# Shaping a minibinder against thymidine kinase

An arginine projects from a helix of thymidine kinase, offering a binder both a positive charge to pair with and a long side chain to lie against. Nearby are an exposed strand edge and an extended loop. A 64-residue minibinder is modelled across all three features.

Target sequence: MTMYGGHIHLIIGPMFAGKSTELIRLVRRYQIAKHKCLVVKYEKDIRYGNGVCTHDNMSITAVCTPSLDKIDSVAENAEVIGIDEGQFFPNIATFCERMANAGKVLIVAALDGTFQRKPFSNISELIPLAENVTKLNAVCMYCYKNGSFSKRLGDKMEIEVIGGSDKYKSVCRKCYFF

Starting binder: MFIREIYLENGVEFYMYKDDDGKYILYYMHKFEKVPDYYLATMSEYEFDTKEELMKKYEELASQ

This is the structural model for those sequences.
């Protein structure tokens, strides 16, 4: 049975806004409604690690991959596809458009901008293709109002920092420039 | 209401929020199988009446 009209729902916002949690919450609602669901997470390097087979009838199936090109077979079986950290997938806009045109629901969580408030071009391309765009705010860590921006702290120049909150803060417009 | 996201070094992930009915929800994600092109994982859901119960379950799962 083909779903009538696929669509794309994009969840954007700064770090610490709960975008991944909102993604999972929305996908779960489709799973409760008996749709076949898949969550895609970004994984930079898959050469390491072990798997242990487990089964839980309340689980959502997920895949962790460095590239959307590698998951076509599992994506074909899904009716609803959630994609986390969408800014890390260069071809996300073409992938989502193709899948939505095939009748699937796409829900994407992504940063809308860098800590310098510059766009990710792949997310910018996705915005006009989406039927729904939700921007989440975090709590500004200085003044505790809504914080829409990610601010990089300190002198580290590393591309990716585990731990997050000691390297980044969510901030409002006023506090971004302090 | 979003509460917290926690990412452990072993690749296990936790997502926590309070729903509109006042229940505390914990999602637990773990990888269970490596194939050439990706990891397969599951996300399990747990529901609690209190935040304290949620945090107790988190600590139990995180210590495995």
């Amino acid at each position: 049975m083909t779903m009538y009209g696929g669509h794309i729902h994009l969840i954007i916002g700064p770090m610490f806004a709960g975008k991944s949690t909102e993604l999972i919450r929305l996908v779960r609602r489709y799973q409760i409604a008996k749709h076949k669901c898949l969550v895609v997470k970004y994984e930079k390097d898959i050469r390491y690690g072990n798997g242990v087979c487990t089964h839980d009838n309340m689980s959502i199936t997920a895949v962790c991959t460095p590239s959307l090109d590698k998951i076509d077979s599992v994506a074909e079986n899904a009716e609803v596809i959630g994609i986390d950290e969408g800014q890390f997938f260069p071809n996300i806009a073409t992938f989502c458009e193709r899948m939505a045109n095939a009748g699937k629901v796409l829900i994407v969580a992504a940063l809308d901008g860098t800590f310098q408030r510059k766009p990710f071009s792949n997310i910018s391309e996705l915005i006009p293709l989406a039927e729904n765009v939700t921007k989440l705010n975090a709590v500004c860590m200085y003044c505790y109002k809504n914080g829409s921006f990610s601010k990089r702290l300190g002198d580290k120049m590393e591309i990716e920092v585990i731990g997050g909150s000691d390297k980044y803060k969510s901030v409002c417009r006023k506090c971004y420039f302090f | 209401m979003f509460i917290r996201e926690i990412y452990l070094e072993n690749g296990v992930e936790f997502y926590m929020y309070k729903d509109d009915d006042g229940k505390y929800i914990l999602y637990y994600m773990h990888k269970f199988e490596k194939v050439p092109d990706y990891y397969l994982a599951t996300m399990s859901e747990y529901e609690f009446d209190t935040k304290e119960e949620l945090m107790k379950k988190y600590e139990e799962l995180a210590s495995q």

All structures and binding effects here are computed, not measured, and may be mistaken.

The arginine is target R28, initially met by binder Y27 and E45. The binder's fifth strand pairs with the target's backbone at I60, A62 and C64. Each candidate carries binder mutations and is compared with the working design, the best one so far.

## 1. Y15L/M43A

Binder Y15, on the second strand, rests against target S20, T21 and I24 and hydrogen-bonds to K41. Binder M43, on the fifth, contacts target I24 and V39 and pairs with the backbone of I60.

The mutations are expected to hurt binding, so the starting design stays. No reliable pose emerges. Leucine lacks tyrosine's hydroxyl and alanine lacks methionine's reach, so either could loosen the fit around target I24.

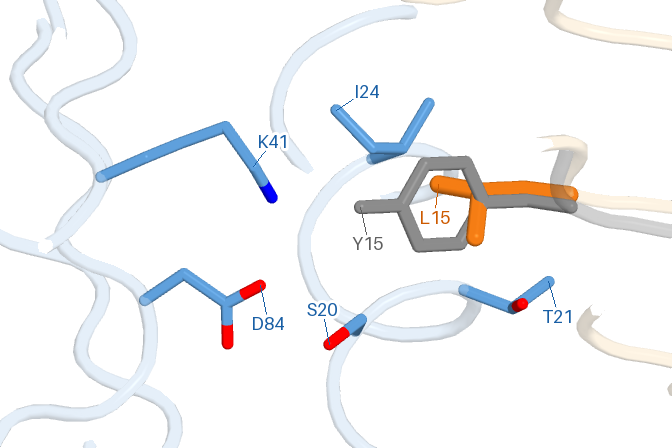
Binder Y15L is shown with the old side chain gray, the new one orange, and target S20, T21, I24, K41 and D84 blue. The close-ups each come from a single predicted structure, whose polar contacts are dashed; the text follows the consensus of the predictions, so the two can differ.

## 2. Y39W/L54M

On the fifth strand, binder Y39 touches target E43, I46 and G49 and hydrogen-bonds to the backbones of Y48 and C64. L54, in the binder's helix, has no lasting target contact.

This pair is expected to help greatly, and both mutations enter the working design. W39 keeps the pairing with target C64, hydrogen-bonds to the backbones of I46 and Y48, and lies against I46, G49 and N50. Binder M54 still has no steady partner. The broader indole plausibly fits the target loop better, although its effect is not isolated.

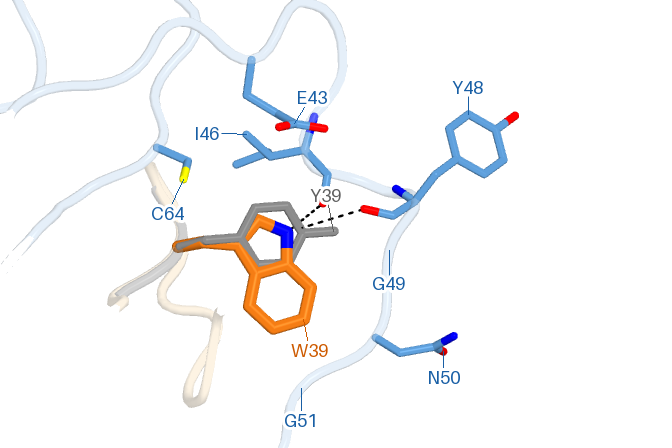
Binder Y39W appears with target E43, I46, Y48, G49, N50 and C64.

## 3. F2Y/L40G

Binder F2, on the first strand, covers target A17, G18 and T21. Binder L40, on the fifth, only grazes target A62 and V63.

Together the changes are expected to hurt badly and are dropped. Y2 retains target G18 and T21 but loses A17, while G40 just brushes A62. The added hydroxyl may fit poorly, or glycine may make the pairing strand too flexible.

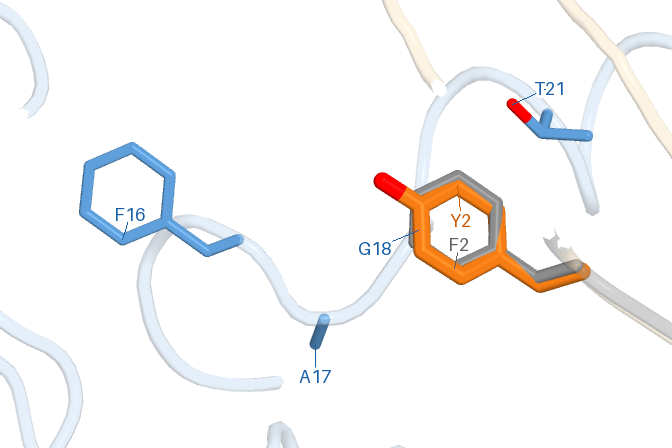
Binder F2Y is drawn beside target F16, A17, G18 and T21.

## 4. Y27V/K34W

From the third strand, binder Y27 spans target I24, R28 and I60. Binder K34, on the fourth, touches target I46 and hydrogen-bonds to its backbone.

The combination is expected to hurt severely and is set aside. V27 reaches only target I24, and W34 touches target I46 without the hydrogen bond. Valine appears too short to bridge the target's helix and strand, though the lost bond may matter too.

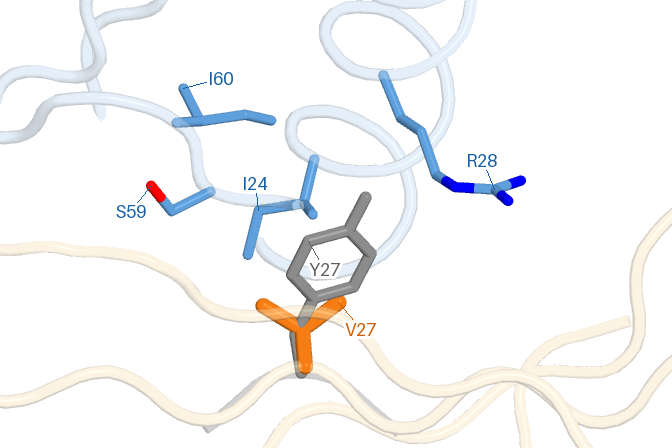
Binder Y27V is shown with target I24, R28, S59 and I60.

## 5. F2H/S44R

Binder F2 lies over target A17, G18 and T21, while binder S44, on the fifth strand, makes only glancing contact with target D56 and S59.

These mutations are expected to hurt considerably, and neither is kept. H2 touches target G18 and hydrogen-bonds to T21, and R44 forms a salt bridge with target D56. The new polar bonds may not repay the loss of nonpolar contact and the cost of removing water from these groups.

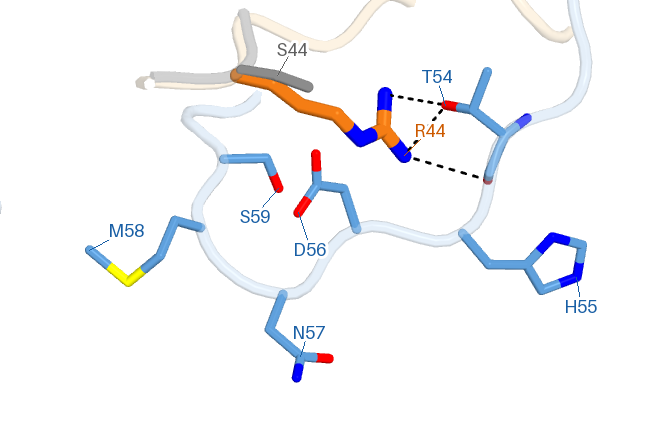
Binder S44R appears beside target residues T54 through S59.

## 6. F2L/D37L

Binder F2, with its contacts to target A17, G18 and T21, now changes alongside binder D37, a loop residue that forms a salt bridge with target K70.

The pair is expected to hurt greatly, leaving the working design as it is. The binder cannot be placed with confidence. Leucine offers neither a flat ring at position 2 nor a charge at position 37, and either loss could be responsible.

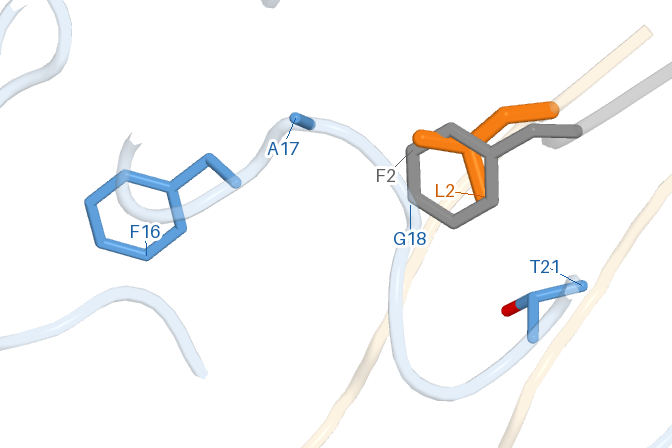
Binder F2L is shown with target F16, A17, G18 and T21.

## 7. K31H/W39Q

Binder K31, in a loop, forms a salt bridge with target E43, pairs with the backbone of V52 and touches C64. Binder W39 lies along the target loop at I46, Y48, G49 and N50.

Replacing both is expected to hurt severely, so both stay. The pose is too uncertain to assign contacts. Histidine is shorter than lysine and mostly neutral, and glutamine has much less surface than tryptophan, so two neighboring holds on the loop may weaken at once.

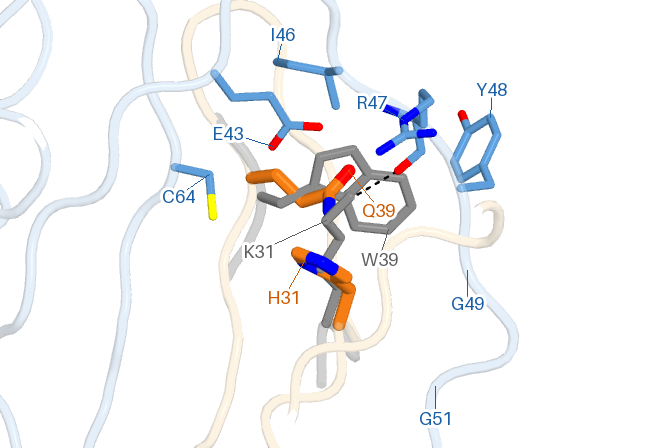
Binder W39Q/K31H is drawn with target E43, I46, R47, Y48, G49 and C64.

## 8. V35N

Binder V35, on the fourth strand, only skims target I46.

The mutation is expected to make little difference, and the working design keeps valine. N35 skims the same residue. A position so marginal to the interface probably has little reason to prefer a nonpolar side chain over a polar one of similar size.

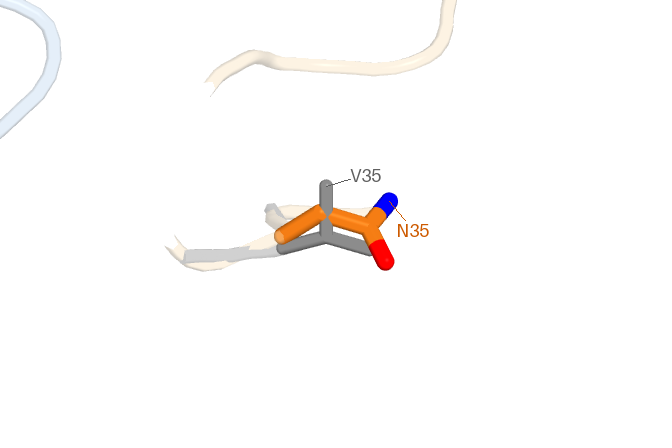
Binder V35N is shown with no target residue near enough to draw.

## 9. Y17F/K56A

Binder Y17, on the second strand, leans on target T21 and R25. K56, in the binder's helix, makes no persistent target contact.

The two mutations are expected to help and are carried forward. F17 keeps both contacts and adds target R28, while A56 gains none. Elsewhere, binder F32 meets target Y48 and binder W39 meets target E43. Losing the hydroxyl may let the ring settle along the arginines' hydrocarbon stems, but an indirect contribution from K56A cannot be excluded.

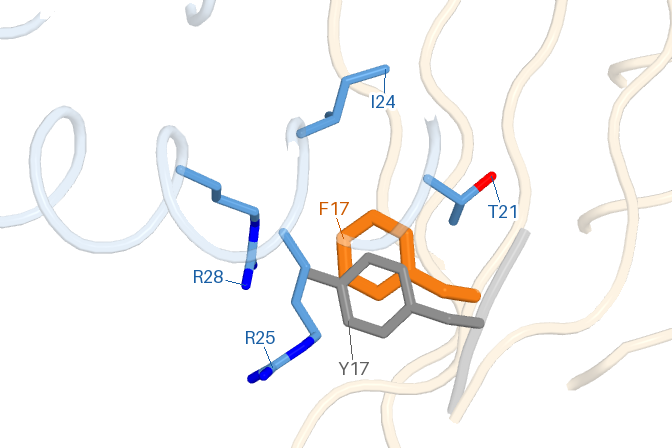
Binder Y17F appears with target T21, I24, R25 and R28.

## 10. Y46F

Binder Y46, on the fifth strand, has no consistent contact with the target.

This single mutation is expected to help, and it joins the working design. F46 nestles against target C53, H55 and D56, and neighboring binder E45 gains hydrogen bonds to target N57. Binder Y15 also recovers a contact with target T21 lost in candidate 2. With no hydroxyl to keep hydrated, the ring probably tucks against the loop more readily.

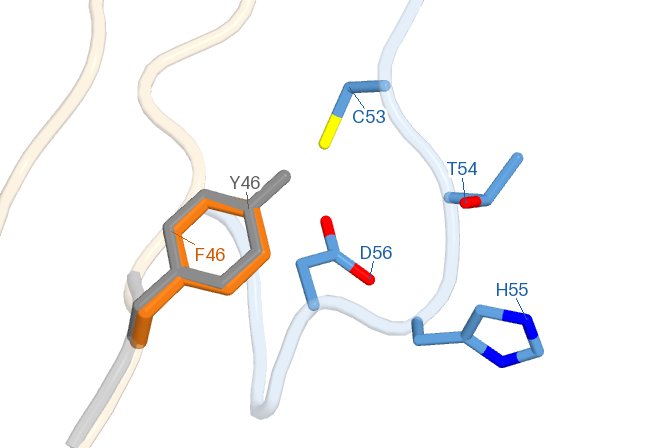
Binder Y46F is drawn beside target C53, T54, H55 and D56.

## 11. Y28W/E45R

Binder Y28, on the third strand, touches target C53. Binder E45 forms a salt bridge with target R28 and pairs with the backbones of N57 and M58.

The changes are expected to hurt greatly and are discarded. W28 has no steady target contact. R45 still touches target R28, but now sets one positive charge beside another, and the backbone bonds disappear. Repulsion is a likely cause, possibly compounded by the lost contact with target C53.

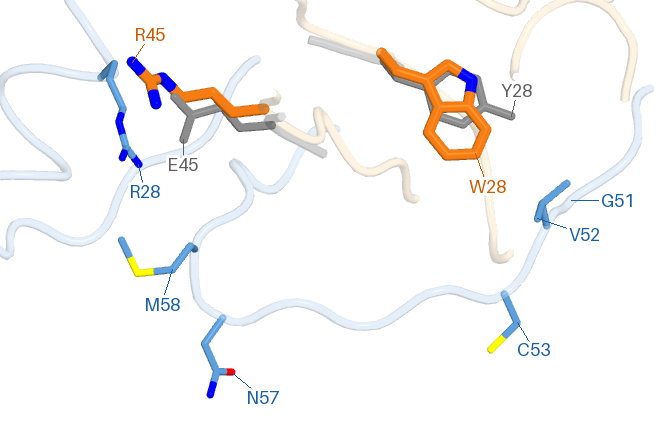
Binder E45R/Y28W is shown with target R28, C53, N57 and M58.

## 12. I25L/F46N

Binder I25, on the third strand, rests on target R28, and binder F46 covers target C53, H55 and D56.

This combination is expected to hurt badly and is not adopted. L25 preserves the arginine contact, whereas N46 no longer holds the loop. Losing the ring is the likelier explanation, consistent with candidate 10, though the two mutations are not separated. Binder N10 also loses its hold on target G49.

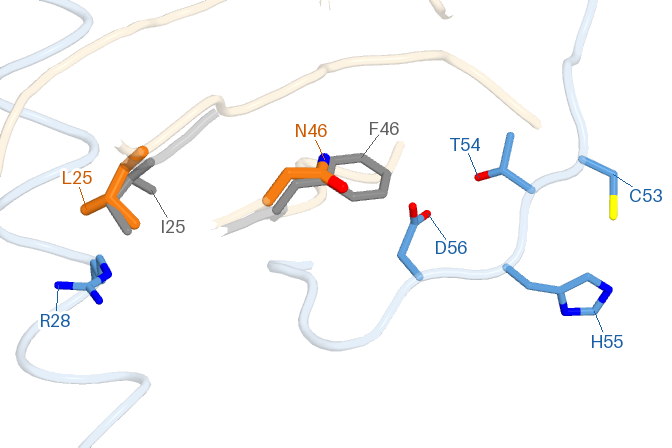
Binder F46N/I25L appears with target R28 and C53 through D56.

## 13. F17W

Binder F17 sits against T21, R25 and R28 of the target helix.

Enlarging the ring is expected to hurt, so phenylalanine remains. W17 keeps those partners and adds target I24, so its own contacts do not explain the result. Farther away, binder N10 loses target G49 and binder H30 loses target C53, suggesting that extra bulk at the helix may disturb the fit at the loop.

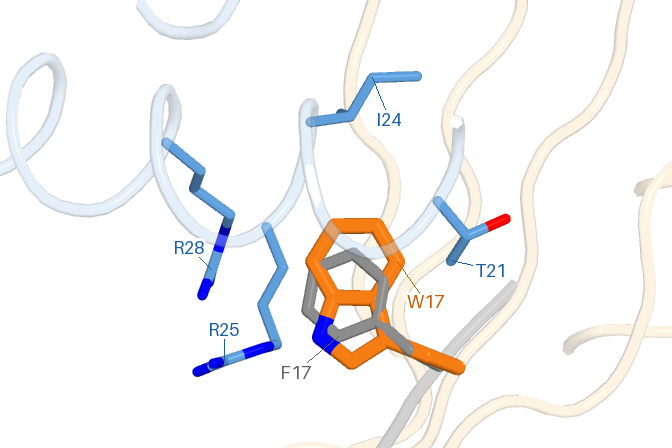
Binder F17W is drawn with target T21, I24, R25 and R28.

## 14. A41V

Binder A41, in the middle of the fifth strand, pairs through its backbone with target A62.

This small addition is expected to hurt severely, and alanine is retained. V41 keeps the hydrogen bond and presses on target A62, V63 and C64, but the binder shifts. It gains contacts with target E43 and V52 while losing others with K44 and G49. The branched side chain probably acts as a wedge where the chains approach closely.

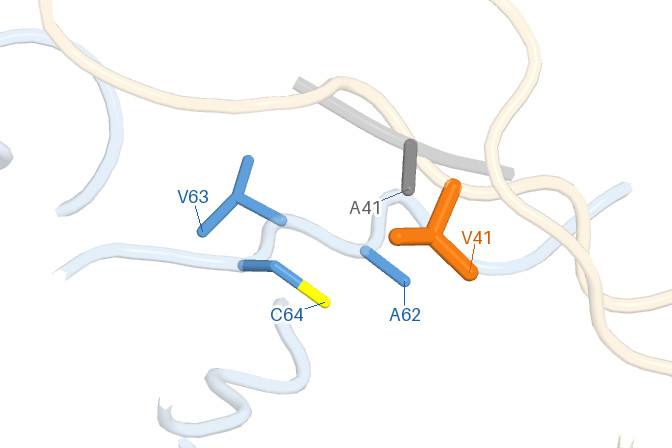
Binder A41V is shown beside target A62, V63 and C64.

## 15. N10E/Y27Q

Binder N10, in a loop, touches target G49 and bonds to it backbone to backbone. Binder Y27 bridges target I24, R28 and I60.

The pair is expected to hurt greatly and is left out. No dependable pose is found. Glutamine, like valine earlier, may be a poor substitute for a broad ring, and glutamate may disfavor the loop shape that asparagine allows.

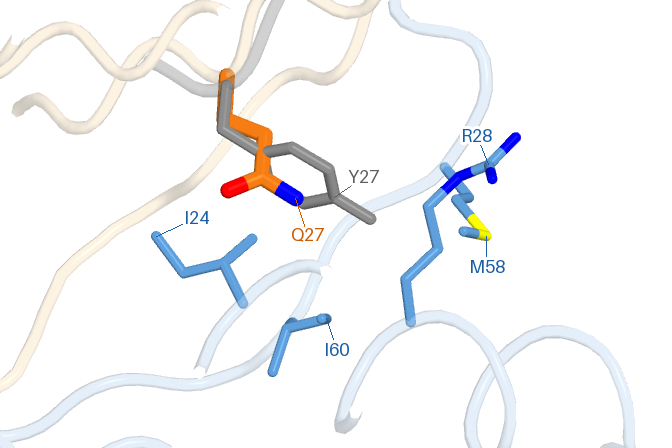
Binder Y27Q is laid onto the working design's pose, with target I24, R28, M58 and I60.

## What the target wants

The best design overall is candidate 10, carrying Y17F/Y39W/Y46F/L54M/K56A. Its interface is modelled with confidence, and it is predicted to bind far better than the start.

Final binder: MFIREIYLENGVEFYMFKDDDGKYILYYMHKFEKVPDYWLATMSEFEFDTKEEMMAKYEELASQ

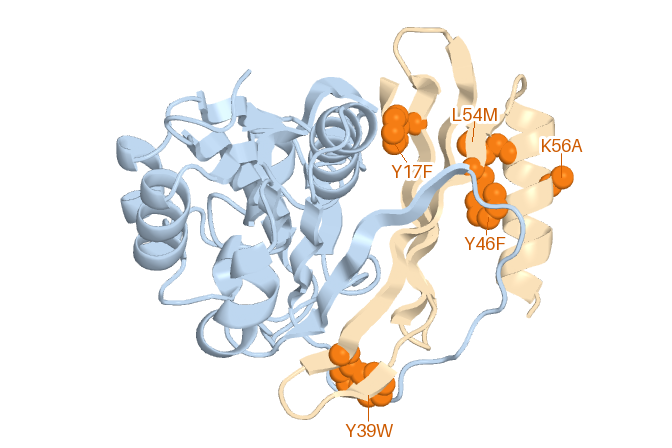
The whole final complex is shown with the target pale blue, the binder pale orange, and side chains that differ from the start as orange spheres.

The predictions favor a binder strand paired with target I60, A62 and C64, with a small alanine at binder position 41. Rings on either side engage the target's long loop: phenylalanine at binder position 46 and, on the evidence of paired mutations, tryptophan at 39. Against the target helix, binder position 17 favors phenylalanine over the larger tryptophan.

Other preferences also rest on paired mutations and are less certain. Target R28 appears best served by an aromatic residue at binder position 27 and an acid at 45. The predictions further favor keeping binder F2, Y15 and M43 for packing, and binder D37 opposite target K70.

They disfavor a positive charge facing target R28, glycine or a crowding branch in the middle of the pairing strand, and small or polar replacements for the interface rings. An added contact appears worthwhile only when the rest of the binder stays well seated.